A binder for this MarR family transcriptional regulator must cover a surface of helices and loops where aromatic and aliphatic side chains lie among charged and polar ones. The chemical problem is to bury the greasy groups without depriving the polar groups of partners.

The target sequence: MINKTNGPSRPSRKDFYFNAIKGRPSAEVFHGIFCVYSLLEKRMDEFFRPHNLTPVKFNALMLIKFMGQGEGISQNDLGYHMIVTPSNITRLVDRMTKDGYISRVPAAHDRRVNLIHITPAGEEIIRTVFFGFSEMIQQSVYLLERQEVEQLSGLLMKWFFKLEAVMEGSAATASKDSK

The starting design, a helical minibinder of 94 residues: DRRRRYSRLFRRFARRLVKKAKKILKKFSKKGAGPFFKKFLPRFLFFSKKGYTSVWLFFLLAFALFELYYFNNKSKKGGLSREELKKAFLELLD

The two are predicted to dock like this:
Amino acid sequence: MINKTNGPSRPSRKDFYFNAIKGRPSAEVFHGIFCVYSLLEKRMDEFFRPHNLTPVKFNALMLIKFMGQGEGISQNDLGYHMIVTPSNITRLVDRMTKDGYISRVPAAHDRRVNLIHITPAGEEIIRTVFFGFSEMIQQSVYLLERQEVEQLSGLLMKWFFKLEAVMEGSAATASKDSK
Amino acid sequence: DRRRRYSRLFRRFARRLVKKAKKILKKFSKKGAGPFFKKFLPRFLFFSKKGYTSVWLFFLLAFALFELYYFNNKSKKGGLSREELKKAFLELLD
């Protein structure tokens, strides 16, 4: 009985999707950004997990530390800078309070407003993770050669500026039309 | 007036961070800091002026320190040690 080779192994689902967009530069760029971001997000999650953090919690904690110095920062201001819904910011703040990284204190001038402060535990966890996290991101970027990183950086900045200009043009037109 | 208040808060934060970064970069890149500042600073000021997220501006400065560390250690004996770089990162947090 003779078993003949039946050709190449079956491509994975991931290989199929990349093959479907191969040779289509706009599709490759658009899809590629989401794929790369998903992998970077996974690497960030893996880095923060042993520290009882997530990328979102770390982002919030850094904002609270630096923008809340002195008097603290309101929950609304934090939500605005993080661009999250009011319900999502409430859930995040509750979790971080339970973690011990932040505290809420009523504002002196209006006790219905809670000001969020970083705690000593929150300060310590930032100090513990900041260098290692920054190093992990740097290493992830420099999986590319230096010249490739410089080229990509230039293209991303150019693209960002052009999208911003389009969005500003649309906002100006909408404001003009909404009389 | 929430947007104006948030913009002022962000600009204050960004200015303080730029001041710290200049001090730190000057410390670790004595006579070679000029070319680095010429390349880095306009990009940083551009994004700061546009008011884009404060956390990413912070990481732009952190990455500038890693770029200095990486290239100094490749090029020369006696570049920044990892401990000196970590100390600079802790100063940035203060």
């Amino acid at each position: 009985m003779i078993n003949k080779t039946n050709g190449p192994s079956r491509p994975s689902r991931k290989d199929f999707y990349f093959n479907a967009i191969k040779g289509r530069p706009s599709a490759e760029v658009f899809h590629g950004i989401f794929c790369v971001y998903s992998l970077l997000e996974k690497r960030m999650d893996e880095f923060f997990r042993p520290h009882n953090l997530t990328p979102v919690k770390f982002n919030a904690l850094m904002l609270i530390k630096f923008m809340g110095q002195g008097e603290g920062i309101s929950q609304n201001d934090l939500g605005y800078h993080m661009i999250v819904t009011p319900s999502n910011i409430t859930r995040l703040v509750d979790r971080m309070t339970k973690d011990g990284y932040i505290s809420r204190v009523p504002a002196a001038h209006d006790r219905r407003v809670n000001l969020i402060h970083i705690t000593p535990a929150g300060e310590e966890i930032i100090r513990t993770v900041f260098f290692g996290f920054s190093e992990m991101i740097q290493q992830s970027v420099y999986l590319l050669e230096r010249q490739e990183v410089e080229q990509l950086s230039g293209l991303l900045m150019k693209w960002f500026f052009k999208l911003e200009a389009v969005m500003e043009g649309s906002a100006a037109t909408a404001s003009k039309d909404s009389k | 007036d929430r947007r104006r208040r948030y913009s002022r808060l962000f600009r204050r934060f960004a200015r303080r961070l730029v001041k710290k970064a200049k001090k730190i970069l000057k410390k670790f890149s004595k006579k070679g800091a000029g070319p680095f500042f010429k390349k880095f600073l306009p990009r940083f000021l551009f994004f700061s002026k546009k008011g884009y997220t404060s956390v990413w501006l912070f990481f732009l400065l952190a990455f500038a320190l890693f770029e200095l560390y990486y290239f100094n250690n490749k090029s020369k004996k006696g570049g920044l040690s990892r401990e000196e770089l970590k100390k600079a990162f802790l100063e940035l947090l203060d």

All structures and outcomes here come from computational prediction, and none has been tested experimentally. Each trial mutates the running best, which changes only when a trial improves on it. Mutations are always in the binder, and their partners are marked as the target's.

Trial 1 combines L9R, A33F, F66W and F89I. Binder L9 grazes target M67, A33 has no lasting contact, F66 lies against target F131, S134, E135 and Q138, and F89 meets target F130, F131 and S134. The set is predicted to be beneficial and becomes the running best. R9 forms a salt bridge with target E71 and hydrogen bonds to nearby backbone. W66 adds a hydrogen bond to target S134, I89 retains the phenylalanine contacts, and F33 remains unengaged. The added polar bonds plausibly explain the gain.

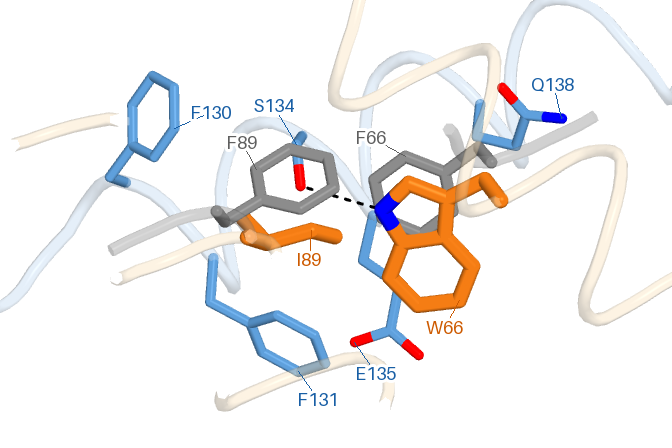
F66W and F89I beside target F130, F131 and S134, with old side chains gray, new ones orange and target residues blue. Each close-up shows one of several predicted models, with close polar atoms joined by dashes; some don't hold up in repeat predictions, and the text doesn't count them.

Trial 2 makes F10Y, where helix 1 touches target M67, and D94W, where the terminal aspartate pairs with target R127. The calculation disfavors it. Y10 keeps its contact and W94 reaches target K65, E123, I126 and R127, but the salt bridge goes and binder L93 loses contacts. The bulky ring may compete with its neighbor.

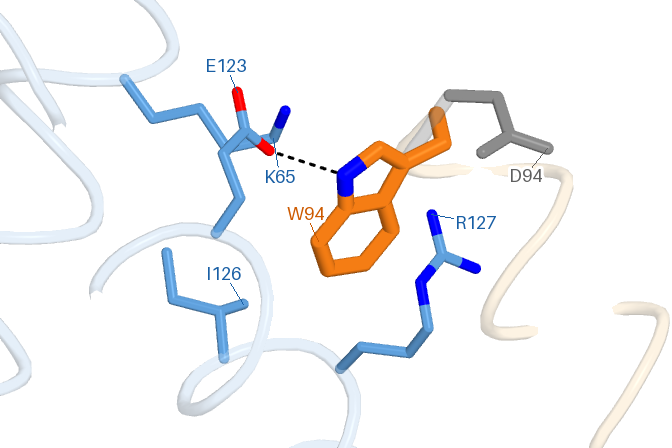
D94W with target K65, E123, I126 and R127.

Trial 3 introduces R2Y, F13W, E67Q and F71W. Binder R2 is unengaged, F13 touches target F66 and M67, and E67 and F71 both meet target Y142 and R146. This is predicted to be deleterious. Y2 finds target D77, but W13 loses target M67, neutral Q67 gives up a salt bridge to target R146, and W71 only brushes that arginine. These losses probably outweigh the gain.

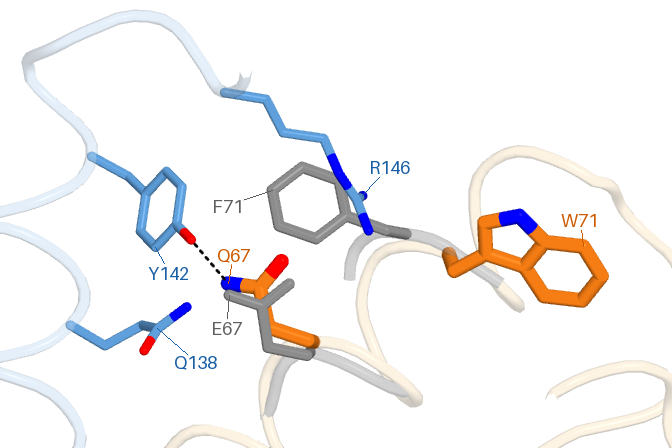
E67Q and F71W near target Y142 and R146.

Trial 4 tests R9I, F13W, F59L and W66F. Binder R9 bonds to the target loop around E71, F13 touches target F66 and M67, F59 meets target F58, F130 and F133, and W66 bonds to target S134. The combination is disfavored by the calculation. I9 disengages, W13 and L59 touch less, and the restored phenylalanine cannot bond to target S134. Losing the polar bonds gained earlier is a likely cause.

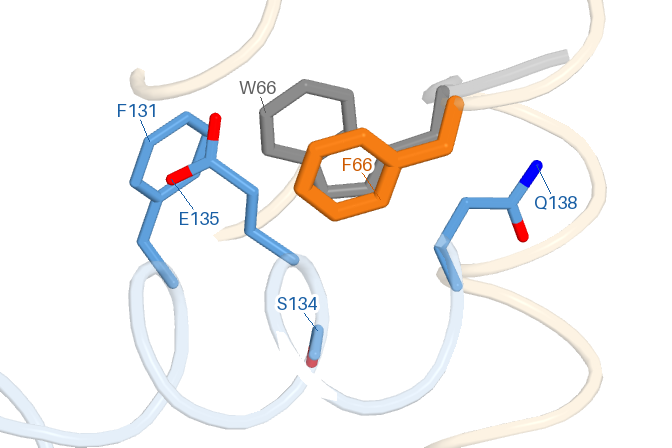
W66F beside target F131, S134, E135 and Q138.

In trial 5, T53D changes an unengaged loop residue, while V55I and Y70R change helix 3 residues touching target N59 and Q138, respectively. The predicted effect is neutral, so the running best stands. D53 grazes target L63, I55 reaches target M62 and L63, and R70 bonds to target Q138 and lies against target Y142. Binder E67 loses its salt bridge, perhaps offsetting these gains.

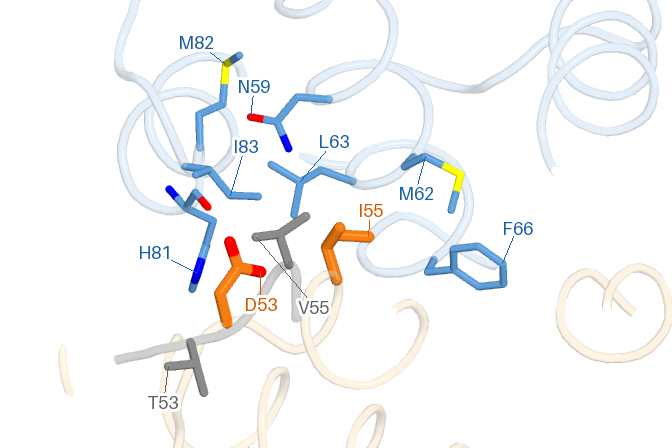
V55I and T53D near target N59, M62 and L63, with the old binder laid onto the new pose.

Trial 6 joins F10Q and V55Y to Y70R; the old residues touch target M67, N59 and Q138, respectively. The calculation favors this set, and it is carried forward. Q10 stays against target M67 and R70 behaves as before. Y55 bonds to target N59 while covering target M62, L63 and F66. Since Y70R also appeared in the neutral trial, the larger ring is an attractive explanation, though F10Q may contribute.

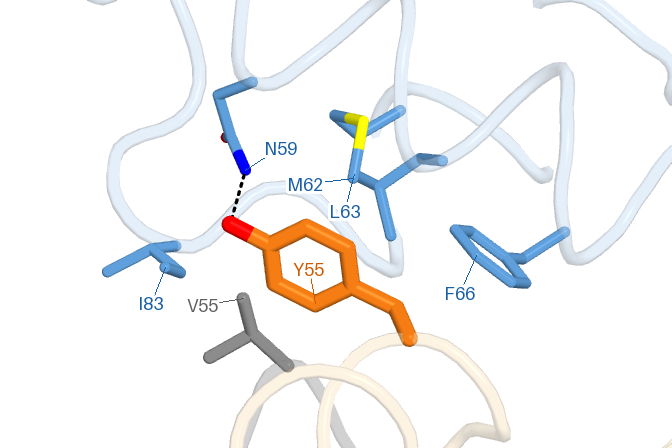
V55Y with target N59, M62, L63 and F66, the old binder laid onto the new pose.

Trial 7 applies F47L, T53S, Y55E and E67V. Binder F47 touches target M157, T53 touches target M67, Y55 covers the patch around target L63, and E67 bonds to target Y142. The result is predicted to be strongly deleterious. The pose shifts, with L47 moving to target F161 and S53 to target H81, while E55 and V67 disengage. A carboxylate is probably a poor substitute for a ring on that hydrophobic patch.

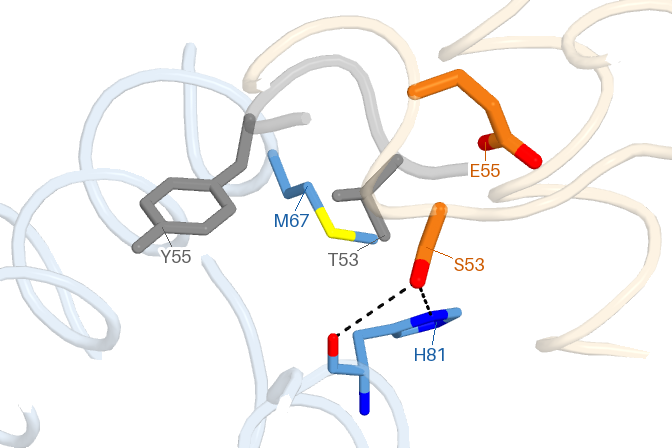
Y55E and T53S near target M67 and H81, with the old binder laid onto the new pose.

Trial 8 makes R9M, Y52M, R70H and I89V. Binder R9 pairs with target E71, Y52 bonds to target E164, R70 meets target Q138 and Y142, and I89 touches target F130 and F131. These mutations are disfavored. H70 and V89 keep their partners, but neither methionine preserves the polar interaction it replaces, which may account for the decline.

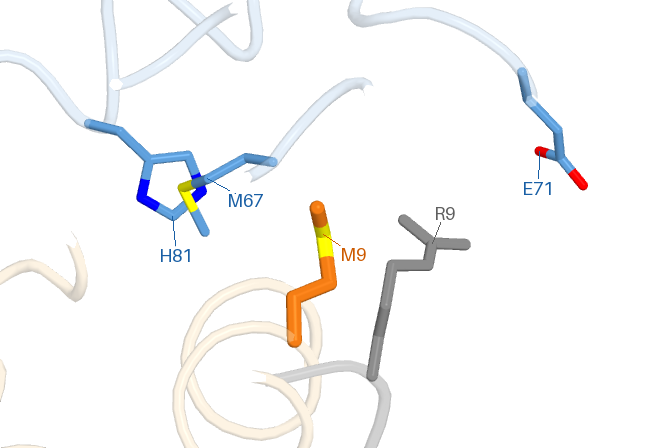
R9M near target M67, E71 and H81.

Trial 9 alters helix 3 with A62I, R70D and F71D. Binder A62 faces target F130, R70 meets target Q138 and Y142, and F71 rests against target Y142 and R146. The prediction is deleterious. I62 keeps its partner and D70 still bonds to target Q138, but neither aspartate covers target Y142, suggesting that short acids offer too little surface here.

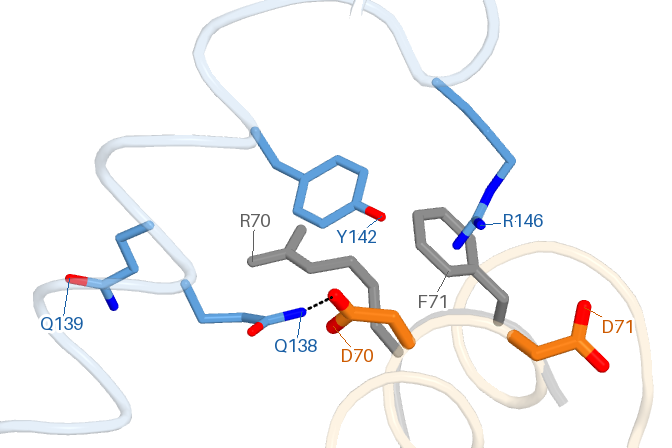
R70D and F71D with target Q138, Y142 and R146.

Trial 10 pairs W66R with F71Y, replacing rings that meet target F131, S134, E135 and Q138, and target Y142 and R146, respectively. The calculation strongly disfavors the pair. R66 retains only target E135 and Q138, Y71 disengages, and binder F63 loses target S134 and I137. A flexible, charged chain probably cannot seat helix 3 as the indole does.

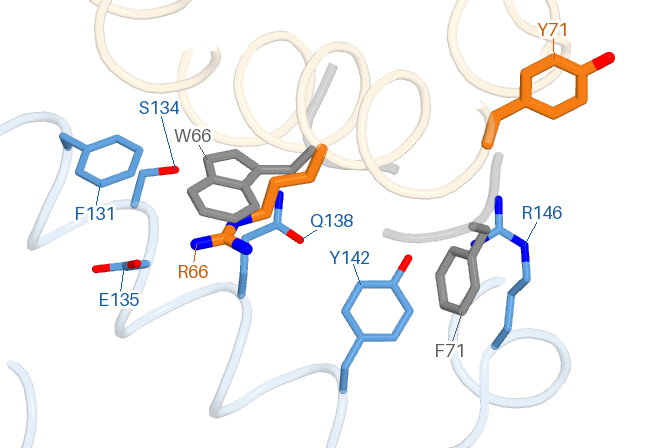
W66R and F71Y near target F131, S134, Y142 and R146.

Trial 11 comprises Y6F, K87E and L93M. Binder Y6 brushes target I73, K87 is unengaged, and L93 nestles among target K65, F66, I126 and F130. It is predicted to be deleterious. F6 reaches target D77 and H81, and E87 remains unengaged. M93 keeps a backbone hydrogen bond to target K65 but loses close packing with that residue and target F66, so branched leucine may fit better.

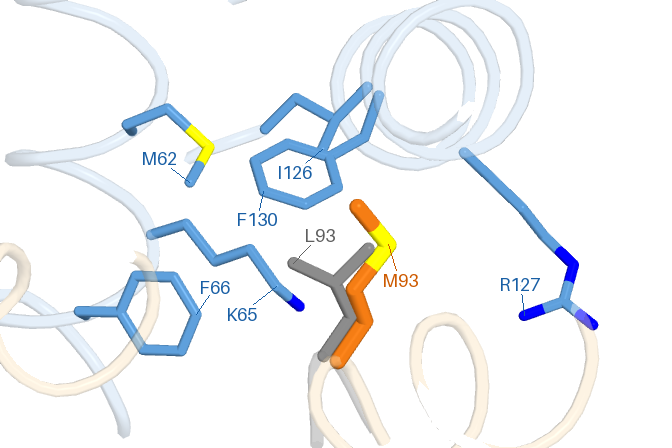
L93M among target K65, F66, I126 and F130.

Trial 12 brings together R2Y, Y6F, K39E and L90Q. Binder R2 and Y6 graze target D77 and I73, K39 sits near the like-charged target R146, and L90 touches target R127. Predicted to be beneficial, this becomes the running best. Y2 bonds to target D77 and the backbone of target S74 and touches target L115, while F6 covers target M67 and I73. The like-charge encounter disappears, and Q90 bonds to the backbone of target R127. R2Y and Y6F each appeared in a disfavored set, so their value may depend on accompanying mutations.

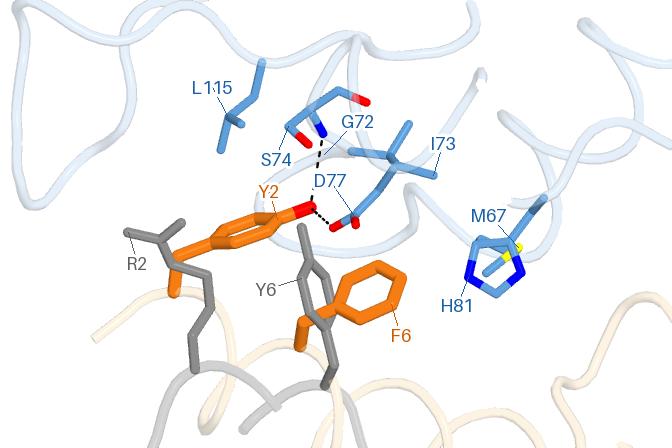
R2Y and Y6F near target M67, I73, S74 and D77, with the old binder laid onto the new pose.

Trial 13 makes two conservative loop mutations, T53S beside target M67 and S81T at an unengaged position. The calculation finds them neutral, and neither is kept. Contacts are unchanged, suggesting that a methyl group matters little at either position.

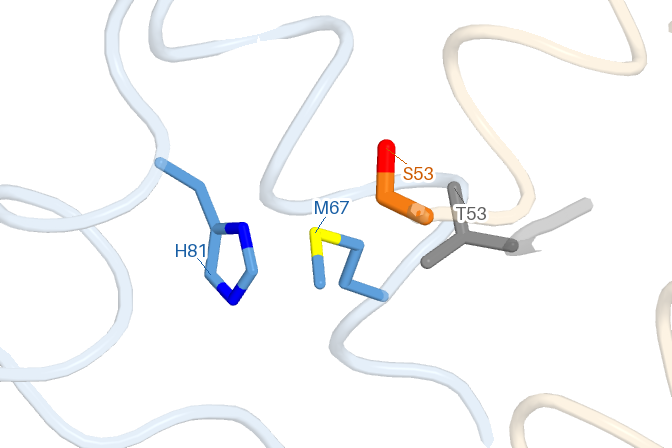
T53S near target M67 and H81.

Trial 14 tests Y2G, F6D, F63H and W66Y. Binder Y2 and F6 cover the region around target I73 and S74, while F63 and W66 flank target S134. The set is predicted to be strongly deleterious. G2 disengages, D6 approaches the like-charged target D77, H63 trades target S134 and I137 for Q138, and Y66 loses target F131 and S134. Two contact regions apparently weaken together.

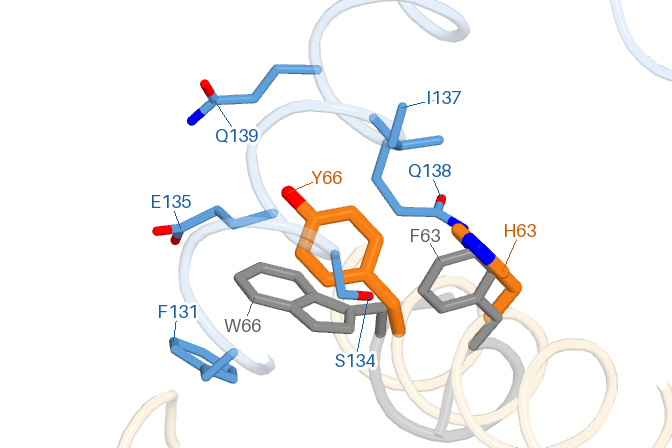
W66Y and F63H with target F131, S134, I137 and Q138.

Trial 15 introduces R5I, F63W, R82H and Q90R. Binder R5 and R82 pair with target E71 and E135, F63 touches target S134 and I137, and Q90 bonds to the backbone of target R127. The calculation disfavors the change. W63 adds target Q138, but I5 disengages, H82 reduces a salt bridge to a hydrogen bond, and R90 only skims target R127. The polar losses probably dominate.

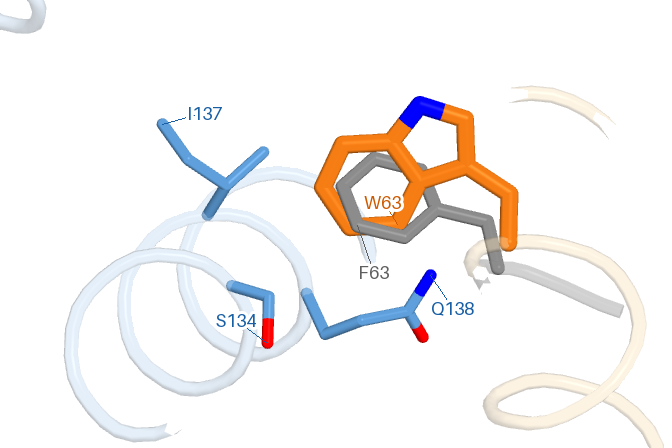
F63W beside target S134, I137 and Q138.

Trial 16 replaces two rings through F13E, next to target Q69, and F59I, next to target M62 and F130. The pair is favored and becomes the running best. E13 still touches target Q69, and I59 keeps only target F130. The contacts do not explain the improvement.

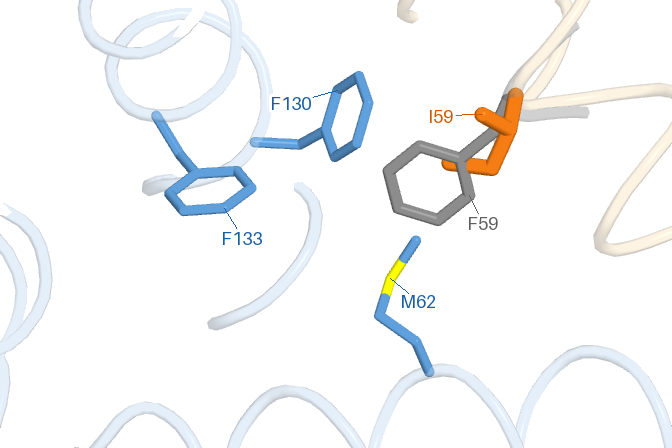
F59I near target M62, F130 and F133.

Trial 17 makes Q10R and F71I. Binder Q10 touches target M67 and bonds to its backbone, and F71 meets target Y142 and R146. The outcome is predicted to be deleterious. R10 loses the hydrogen bond and I71 loses target Y142; either loss could be responsible.

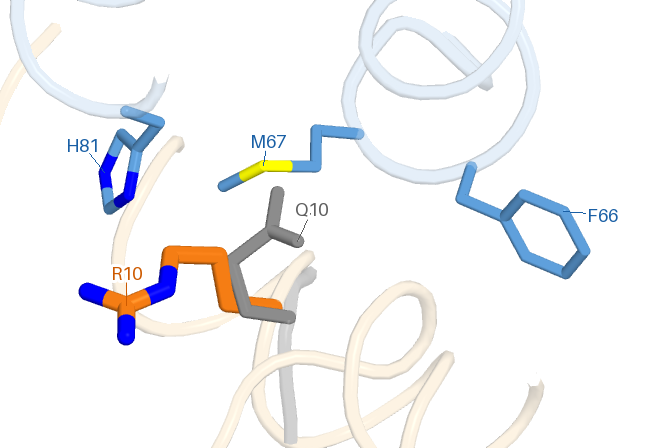
Q10R near target F66, M67 and H81.

The overall best is the design from trial 16, which also carries the mutations of trials 1, 6 and 12. The calculation strongly favors it over the start and is confident in its interface.

Its sequence: DYRRRFSRRQRREARRLVKKAKKILKKFSKKGFGPFFKEFLPRFLFFSKKGYTSYWLFILLAFALWELYRFNNKSKKGGLSREELKKAIQELLD

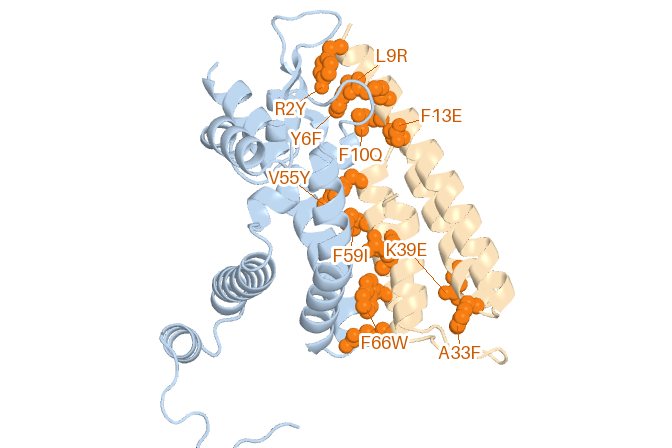
The final complex, with the target pale blue, the binder pale orange and side chains that differ from the start shown as orange spheres.

Although no mutation was tested alone, the predictions favor a hydrophobic center with polar partners around it. Binder Y55 and F58 cover the patch around target M62 and F66, and I59, I89 and L93 supply branched aliphatic chains against target F130. Further along helix 3, the preferred rings are F63 against target I137, W66 bonding to target S134, and F71 against target Y142 and R146. In helix 1, aromatic Y2 and F6 cover the region around target I73 and S74.

Around these, the predictions favor binder arginines at 5 and 9 for target E71 and at 82 for target E135, acids at 67 and 94 for target R146 and R127, and glutamines at 10 and 90 for backbone hydrogen bonds. They disfavor sets that put acids at binder positions 6, 55 or 71, replace W66 or F71, or trade the salt bridges for hydrophobic side chains.